Interviewer: The surface this binder covers, on the probable 3-mercaptopyruvate sulfurtransferase Tum1 of Schizosaccharomyces pombe, combines a largely hydrophobic helical patch with loops rich in charged residues.

The target is: MFSVGKKISFILPIKGVLQKLKDNAQKTVLLDATWYLPTDTKNGKKEYLESRLPGAQYFDIDEAKDHKNPLPHMLPPADEFASYVGKLGIDRNTNVIIYDRKGFFSSPRVFWTFKVFGHEHVFLFPNAFNAWKTEGLELETGEPRTPKPVVYEGAKLNKDLVASFDDIVKVIESPDAAGVHIVDARAHERFLGNVPESRPGLASGHIPTSINIPFTETTAAGITAPKPEEDLEKVFSSHGLTDKSVPIITSCGSGVTASVLFAALKECGFKDVRVYDESWSGYGKRANEDSSLLATGP

The starting 81-residue minibinder is: DKTEVEKEIFMAYWLFLLAEEALEEGHYDQALEMVNLALKNAHRAHELSKKYGHTDLAEEAKRLIEEIEKLLQEIEDAMQS

Computed backbone of the complex, before any changes:
């Protein structure tokens, strides 16, 4: 029995990746978007410099950000995004295939970033290293090349993919009239307010009216790949997310795992999904100073 | 066996494209390394395709070897100038 009406997925298995790489109609760039928490002993840039998928460039989430904003990982201005990706040899017509070494963790954040600035030829490759080795293909080692910079034209922020603090406030002030689901990708104990946040000055709890879907509920084999679409639909429906036309805003600690939910929701055909870029790093400071912004418990 | 040959052809082709890019960028040592790796994969593809009797793939691998050898010469010429 065949699937009918199936859309083309932006999440590519190894065969789809290889087909894109063989297609000589447009340039394809592989991006290593590996990122770890600052407290982690691993470092994504160091791992990239040791080995990578052949030809991969490194996308540094901590470098490609708004340097004027003290919050972590905030989207850069459009012109700085364009300059950054242009130095990686990426123009508007380049196919971009993004992976990370954890499998499906930080690469959705970079995928979302490209979509925000209007780059449509962008794809995710989960479980990339395992799939590459299983296919019998070699990795690249030694010094990575520095591509010739290109000009990236037409980067423009798409507000339909980004939520602001003001957008959140509108939802919590009139939840029935707003008709928007706020979905928190953080671990359950952080959502409940049962554990302190690691950074001082952040309240413990969650955005009022929000629901908790820890991002690991959407992944398989730890965080190596997203669950199949059928299983993702069961995860979302078990949390009351069945109407694919209802607007959704995803949030987390700093916008990285909220983007995992973004990708999973879009794969399931949810039409209106935004990421709250500040996430708890910004919101939690305000909620610490204004208890009307804070909820705790279930 | 046919998929084994096809994988070697893929790696040879991808490494060839990367070597072309490295040459264009002036990264001659990296271009040389990549083109030599491409050549190894292409020769393995040619050997396996002949062993398994895949004449179309053997012809494809042979053409790829010729293109890779041209690029190798271009890289070597660039390194001497």
């Amino acid at each position: 029995m065949f699937s009918v009406g199936k859309k083309i997925s932006f999440i590519l298995p190894i065969k789809g990746v290889l087909q894109k790489l063989k297609d000589n109609a447009q340039k394809t760039v592989l991006l290593d978007a590996t990122w770890y928490l600052p407290t982690d002993t691993k470092n994504g840039k160091k791992e990239y410099l040791e080995s990578r998928l052949p030809g991969a460039q490194y996308f540094d989430i901590d470098e490609a950000k708004d340097h004027k904003n003290p919050l972590p990982h905030m989207l850069p201005p459009a012109d700085e995004f364009a300059s950054y990706v242009g130095k990686l040899g990426i123009d508007r017509n380049t196919n971009v295939i993004i992976y990370d070494r954890k499998g499906f963790f930080s690469s959705p954040r970079v995928f979302w970033t490209f979509k925000v600035f209007g780059h449509e030829h962008v794809f995710l490759f989960p479980n990339a290293f395992n799939a590459w080795k299983t296919e019998g293909l070699e990795l690249e080692t030694g010094e990575p090349r520095t591509p010739k910079p290109v000009v990236y034209e037409g980067a423009k922020l798409n507000k339909d993919l980004v939520a602001s603090f003001d957008d959140i406030v509108k939802v919590i002030e009139s939840p029935d009239a707003a008709g928007v689901h706020i979905v928190d990708a953080r671990a359950h104990e952080r959502f409940l307010g049962n554990v302190p946040e690691s950074r001082p000055g952040l309240a413990s709890g969650h955005i009022p009216t929000s629901i908790n879907i820890p991002f690991t509920e959407t992944t398989a084999a730890g965080i190596t790949a997203p669950k199949p679409e059928e299983d993702l639909e069961k995860v979302f429906s078990s949390h009351g997310l069945t109407d694919k036309s209802v607007p959704i805003i995803t949030s987390c600690g700093s916008g990285v795992t909220a983007s995992v939910l973004f990708a999973a929701l879009k794969e399931c055909g949810f039409k209106d999904v935004r990421v709250y870029d500040e996430s708890w790093s910004g919101y939690g400071k305000r909620a610490n100073e204004d208890s009307s912004l804070l909820a705790t418990g279930p | 066996d046919k998929t084994e040959v096809e994988k070697e052809i893929f790696m040879a082709y991808w490494l060839f494209l990367l070597a072309e890019e490295a040459l264009e960028e002036g990264h001659y040592d990296q271009a040389l390394e990549m083109v030599n790796l491409a050549l190894k994969n292409a020769h393995r593809a040619h050997e396996l395709s002949k062993k398994y009797g895949h004449t179309d793939l053997a012809e494809e691998a042979k053409r790829l070897i010729e293109e890779i050898e041209k690029l190798l010469q271009e890289i070597e010429d660039a390194m001497q100038s």

How do they meet?

Designer: The binder's first helix runs from target Leu18, Leu21, Trp132 and Leu137, past Pro54, to Arg145. Its second helix meets the target loop carrying Glu138. All structures and outcomes here are computed predictions, not measurements.

Interviewer: What does Ala22His, in the binder's first helix, do to binding strength?

Designer: Predicted binding strength decreases. Ala22 only grazes target Arg145, while histidine finds no lasting partner and the binder sits differently. The starting design remains the incumbent, our best so far.

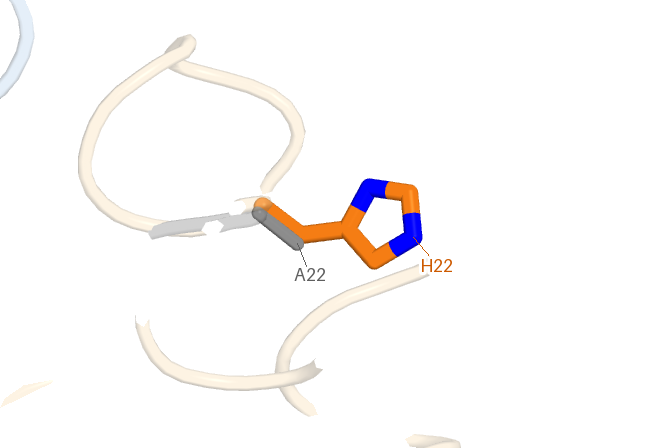
Ala22His, with the old binder overlaid on the new pose, shows the old side chain gray and the new orange, with no target residue (otherwise blue) near enough to draw. Each close-up shows one of several predicted models, with close polar atoms joined by dashes; the discussion ignores those that don't recur across predictions.

Interviewer: Is Ala22Trp a help, a hindrance, or neither?

Designer: A large hindrance, as modelled. Alanine's light touch on target Arg145 gives way to a binder that cannot be placed reliably. The double ring may be too bulky here.

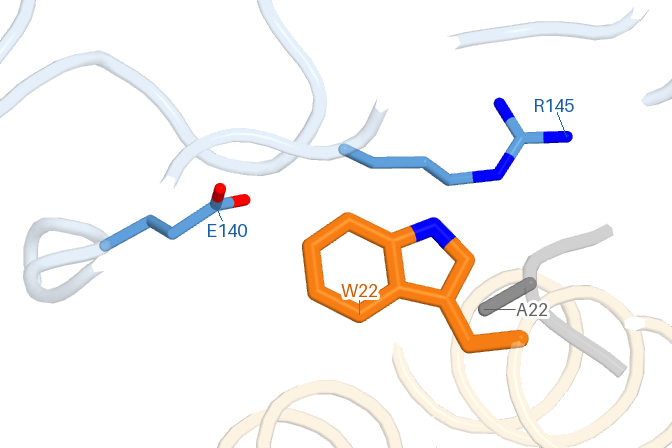
Ala22Trp is shown with target Glu140 and Arg145.

Interviewer: How does Ala22Tyr affect the bound state?

Designer: It is slightly stabilised in the prediction, making this design the incumbent. Tyrosine rests against target Arg145 and hydrogen-bonds to Glu140, perhaps because its hydroxyl reaches where the other rings cannot. The binder also shifts, with its Lys7 gaining a salt bridge to target Glu135 and its Phe10 losing some packing.

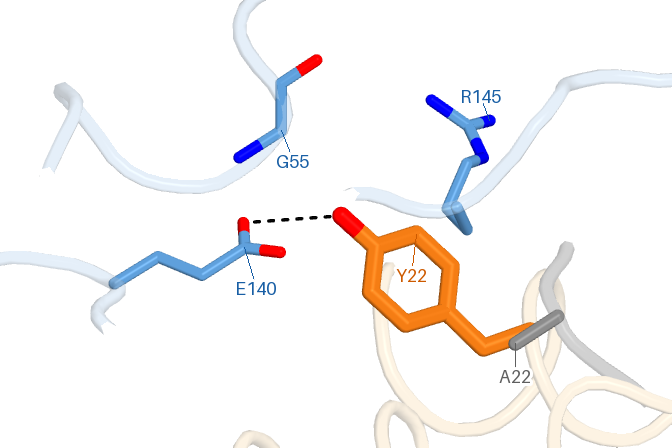
Ala22Tyr is shown with target Gly55, Glu140 and Arg145.

Interviewer: What happens to binding strength with Met11Asp?

Designer: It is predicted to fall sharply. Met11 lies against target Trp132 and Leu137; with aspartate, no dependable arrangement emerges. Burying a short, charged side chain on that greasy patch is probably costly.

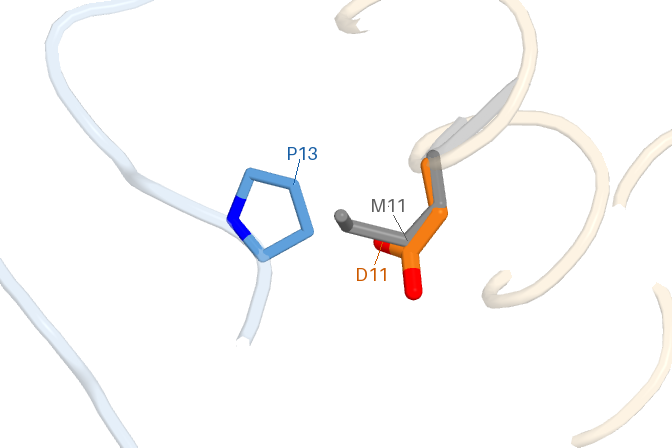
Met11Asp is shown with target Pro13, the old binder overlaid on the new pose.

Interviewer: Your verdict on Glu8His?

Designer: A predicted hindrance. Neither residue holds a steady contact with the target, so nothing local explains it. Elsewhere, among other changes, binder Glu21 loses its salt bridge to target Arg145.

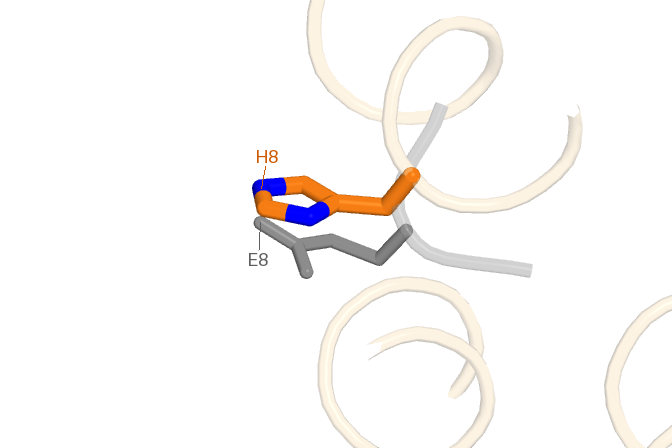
Glu8His is shown with no target residue close enough to draw.

Interviewer: How would you characterise the bound state with Trp14Val?

Designer: Strongly destabilised, by computation. Trp14 spans target Leu21, Leu30, Pro54 and Trp132, whereas valine leaves the binder's placement uncertain. It is presumably too small to cover that surface.

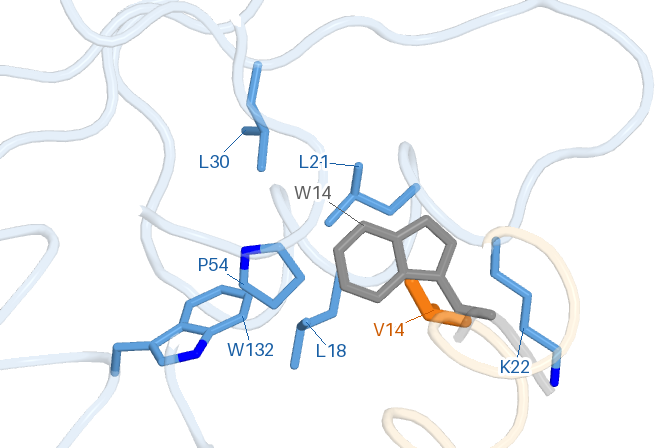
Trp14Val is shown with target residues including Leu21, Leu30, Pro54 and Trp132.

Interviewer: How does binding strength respond to Glu8Tyr?

Designer: Predicted strength increases, and the mutation joins Tyr22 in the incumbent. Where glutamate has no stable partner, tyrosine leans on target Leu137 and hydrogen-bonds to the backbone of Glu135. Its larger, more hydrophobic ring may suit this spot better than histidine's.

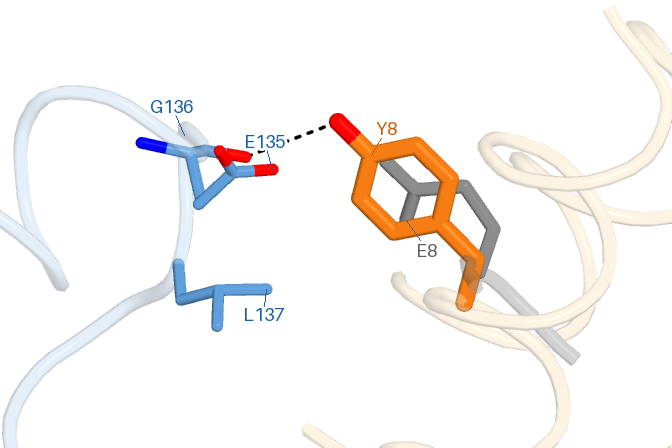
Glu8Tyr is shown with target Glu135, Gly136 and Leu137.

Interviewer: Does Glu25Asn, at the end of the first helix, help or hinder?

Designer: It is expected to hinder greatly. Glu25 forms a salt bridge with target Arg145, while the shorter, neutral asparagine holds nothing. Binder Trp14 also loses packing, suggesting that the charge pair helps seat the whole helix.

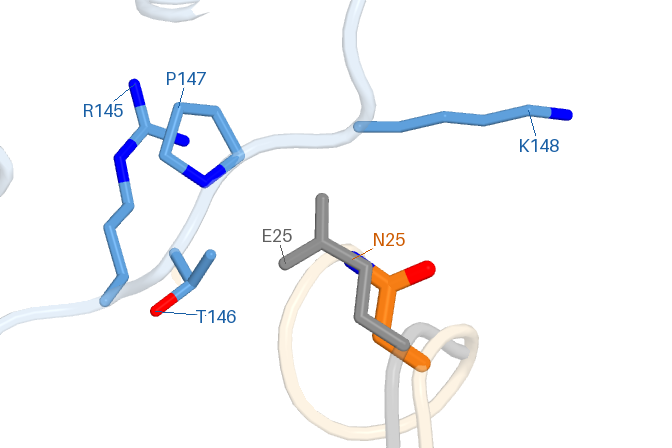
Glu25Asn is shown with target Arg145, Thr146, Pro147 and Lys148.

Interviewer: What does Phe10Glu do to the bound state?

Designer: The modelled state is destabilised. Glutamate keeps phenylalanine's contact with target Lys22 and even adds a salt bridge to it. That pairing may not repay the cost of bringing a charge beside the hydrophobic patch.

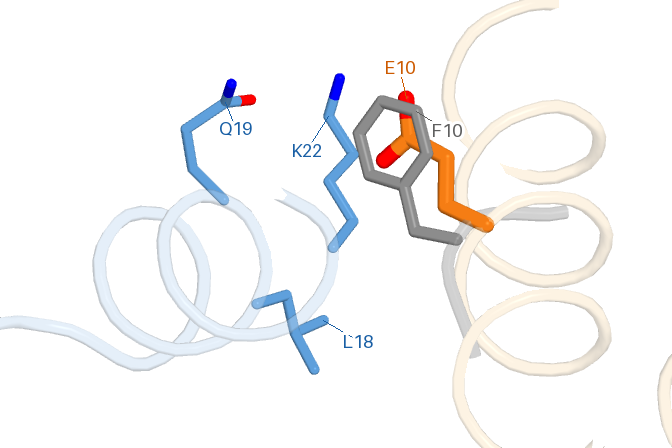
Phe10Glu is shown with target Leu18, Gln19 and Lys22.

Interviewer: In the second helix, how does Met34Glu affect binding strength?

Designer: Computed strength drops steeply. Met34 rests against target Glu140, and with glutamate the binder has no convincing placement. Repulsion between the two acids is a likely cause.

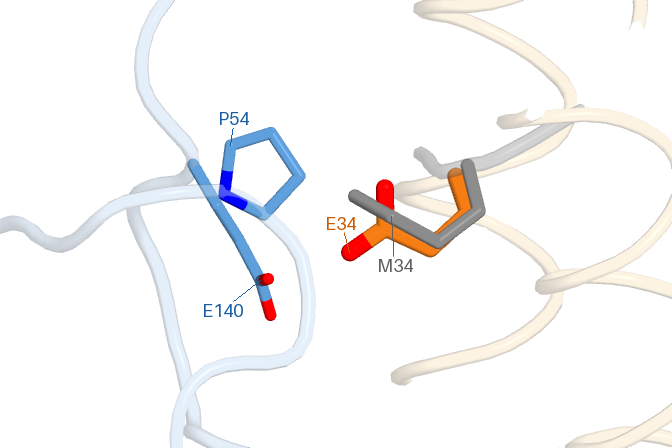
Met34Glu is shown with target Pro54 and Glu140.

Interviewer: Is Trp14Met a help or a hindrance?

Designer: A major predicted hindrance. The incumbent's tryptophan touches target Leu21, Ala25, Leu30, Pro54 and Trp132, but methionine yields no trustworthy complex. As with valine, hydrophobicity seems insufficient without the broad ring.

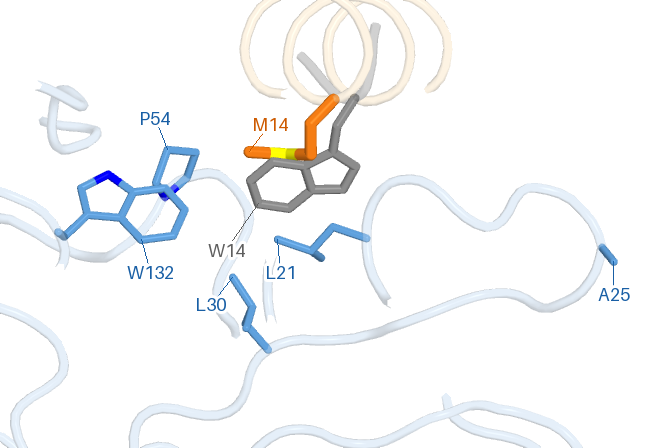
Trp14Met is shown with target Leu21, Ala25, Leu30, Pro54 and Trp132.

Interviewer: How does the bound state fare with Phe10Ile?

Designer: It is greatly stabilised in the prediction, and this design becomes the incumbent. Phenylalanine touches target Lys22, while isoleucine engages both Lys22 and Leu18, perhaps fitting that helix more snugly. Binder Trp14 gains target Thr28 but loses other packing, so the contacts only partly explain so large a gain.

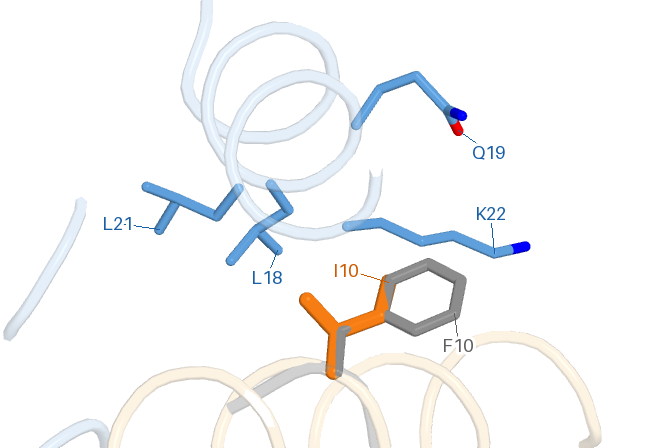
Phe10Ile is shown with target Leu18, Gln19, Leu21 and Lys22.

Interviewer: And binding strength with Ile10Leu?

Designer: It decreases sharply, as modelled. Leucine touches the same target Leu18 and Lys22, so those contacts don't explain it. Its different branching may nudge the binder, whose Lys7, Trp14 and Arg44 lose contacts with target Leu137, Thr28 and Gly136 respectively, although others form.

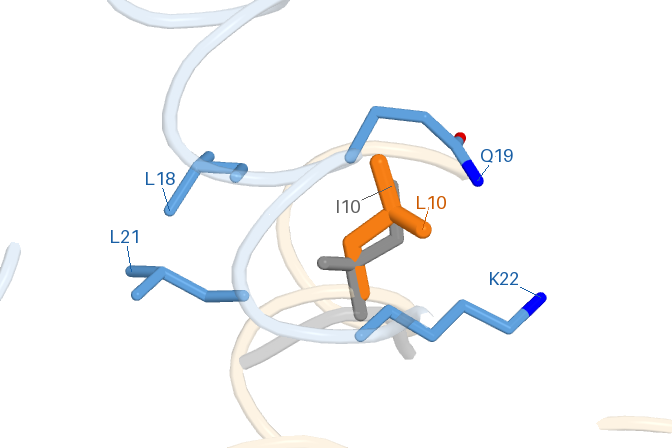
Ile10Leu is shown with target Leu18, Gln19, Leu21 and Lys22.

Interviewer: What is your verdict on Leu15Tyr?

Designer: A large hindrance to predicted binding. Tyrosine keeps leucine's contact with target Pro54 and adds a hydrogen bond to the backbone of Glu138. However, binder Met11 and Tyr22 lose packing against target Leu18 and Glu140 respectively. Despite new contacts with target Arg145, the larger ring may unsettle the helix's fit.

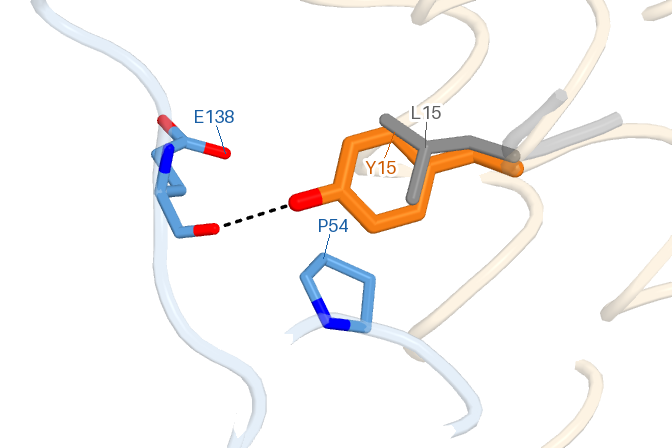
Leu15Tyr is shown with target Pro54 and Glu138.

Interviewer: Which design is best overall?

Designer: The one carrying Glu8Tyr, Phe10Ile and Ala22Tyr. It ranks far above the start, with a confidently predicted interface.

Its sequence is: DKTEVEKYIIMAYWLFLLAEEYLEEGHYDQALEMVNLALKNAHRAHELSKKYGHTDLAEEAKRLIEEIEKLLQEIEDAMQS

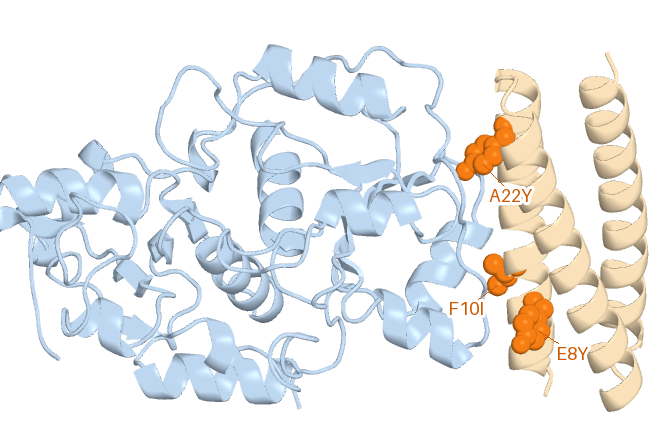
The final complex shows the target pale blue, the binder pale orange and the side chains that differ from the start as orange spheres.

Interviewer: So what does this target want from a binder?

Designer: Over the hydrophobic patch, the predictions favor closely fitted shapes: binder Ile10 against target Leu18 and Lys22, binder Met11 against target Trp132 and Leu137, and the broad ring of binder Trp14 against target Leu21. Binder Tyr8 also covers target Leu137, though its hydrogen bond is absent from the final complex.

Along the charged loop, they favor tyrosine at binder position 22, meeting target Glu140 and Arg145, glutamate at 25 to pair with that arginine, and uncharged methionine at 34. Binder Lys40 and Arg44 pair with target Glu138, though no mutation tests them.

They disfavor acids at binder positions 10, 11 and 34, smaller residues at 14, histidine at 8 or 22, tryptophan at 22, tyrosine at 15 and asparagine at 25. Even leucine is a poor substitute for Ile10, and an added hydrogen bond or salt bridge seems to pay only when the side chain also fits.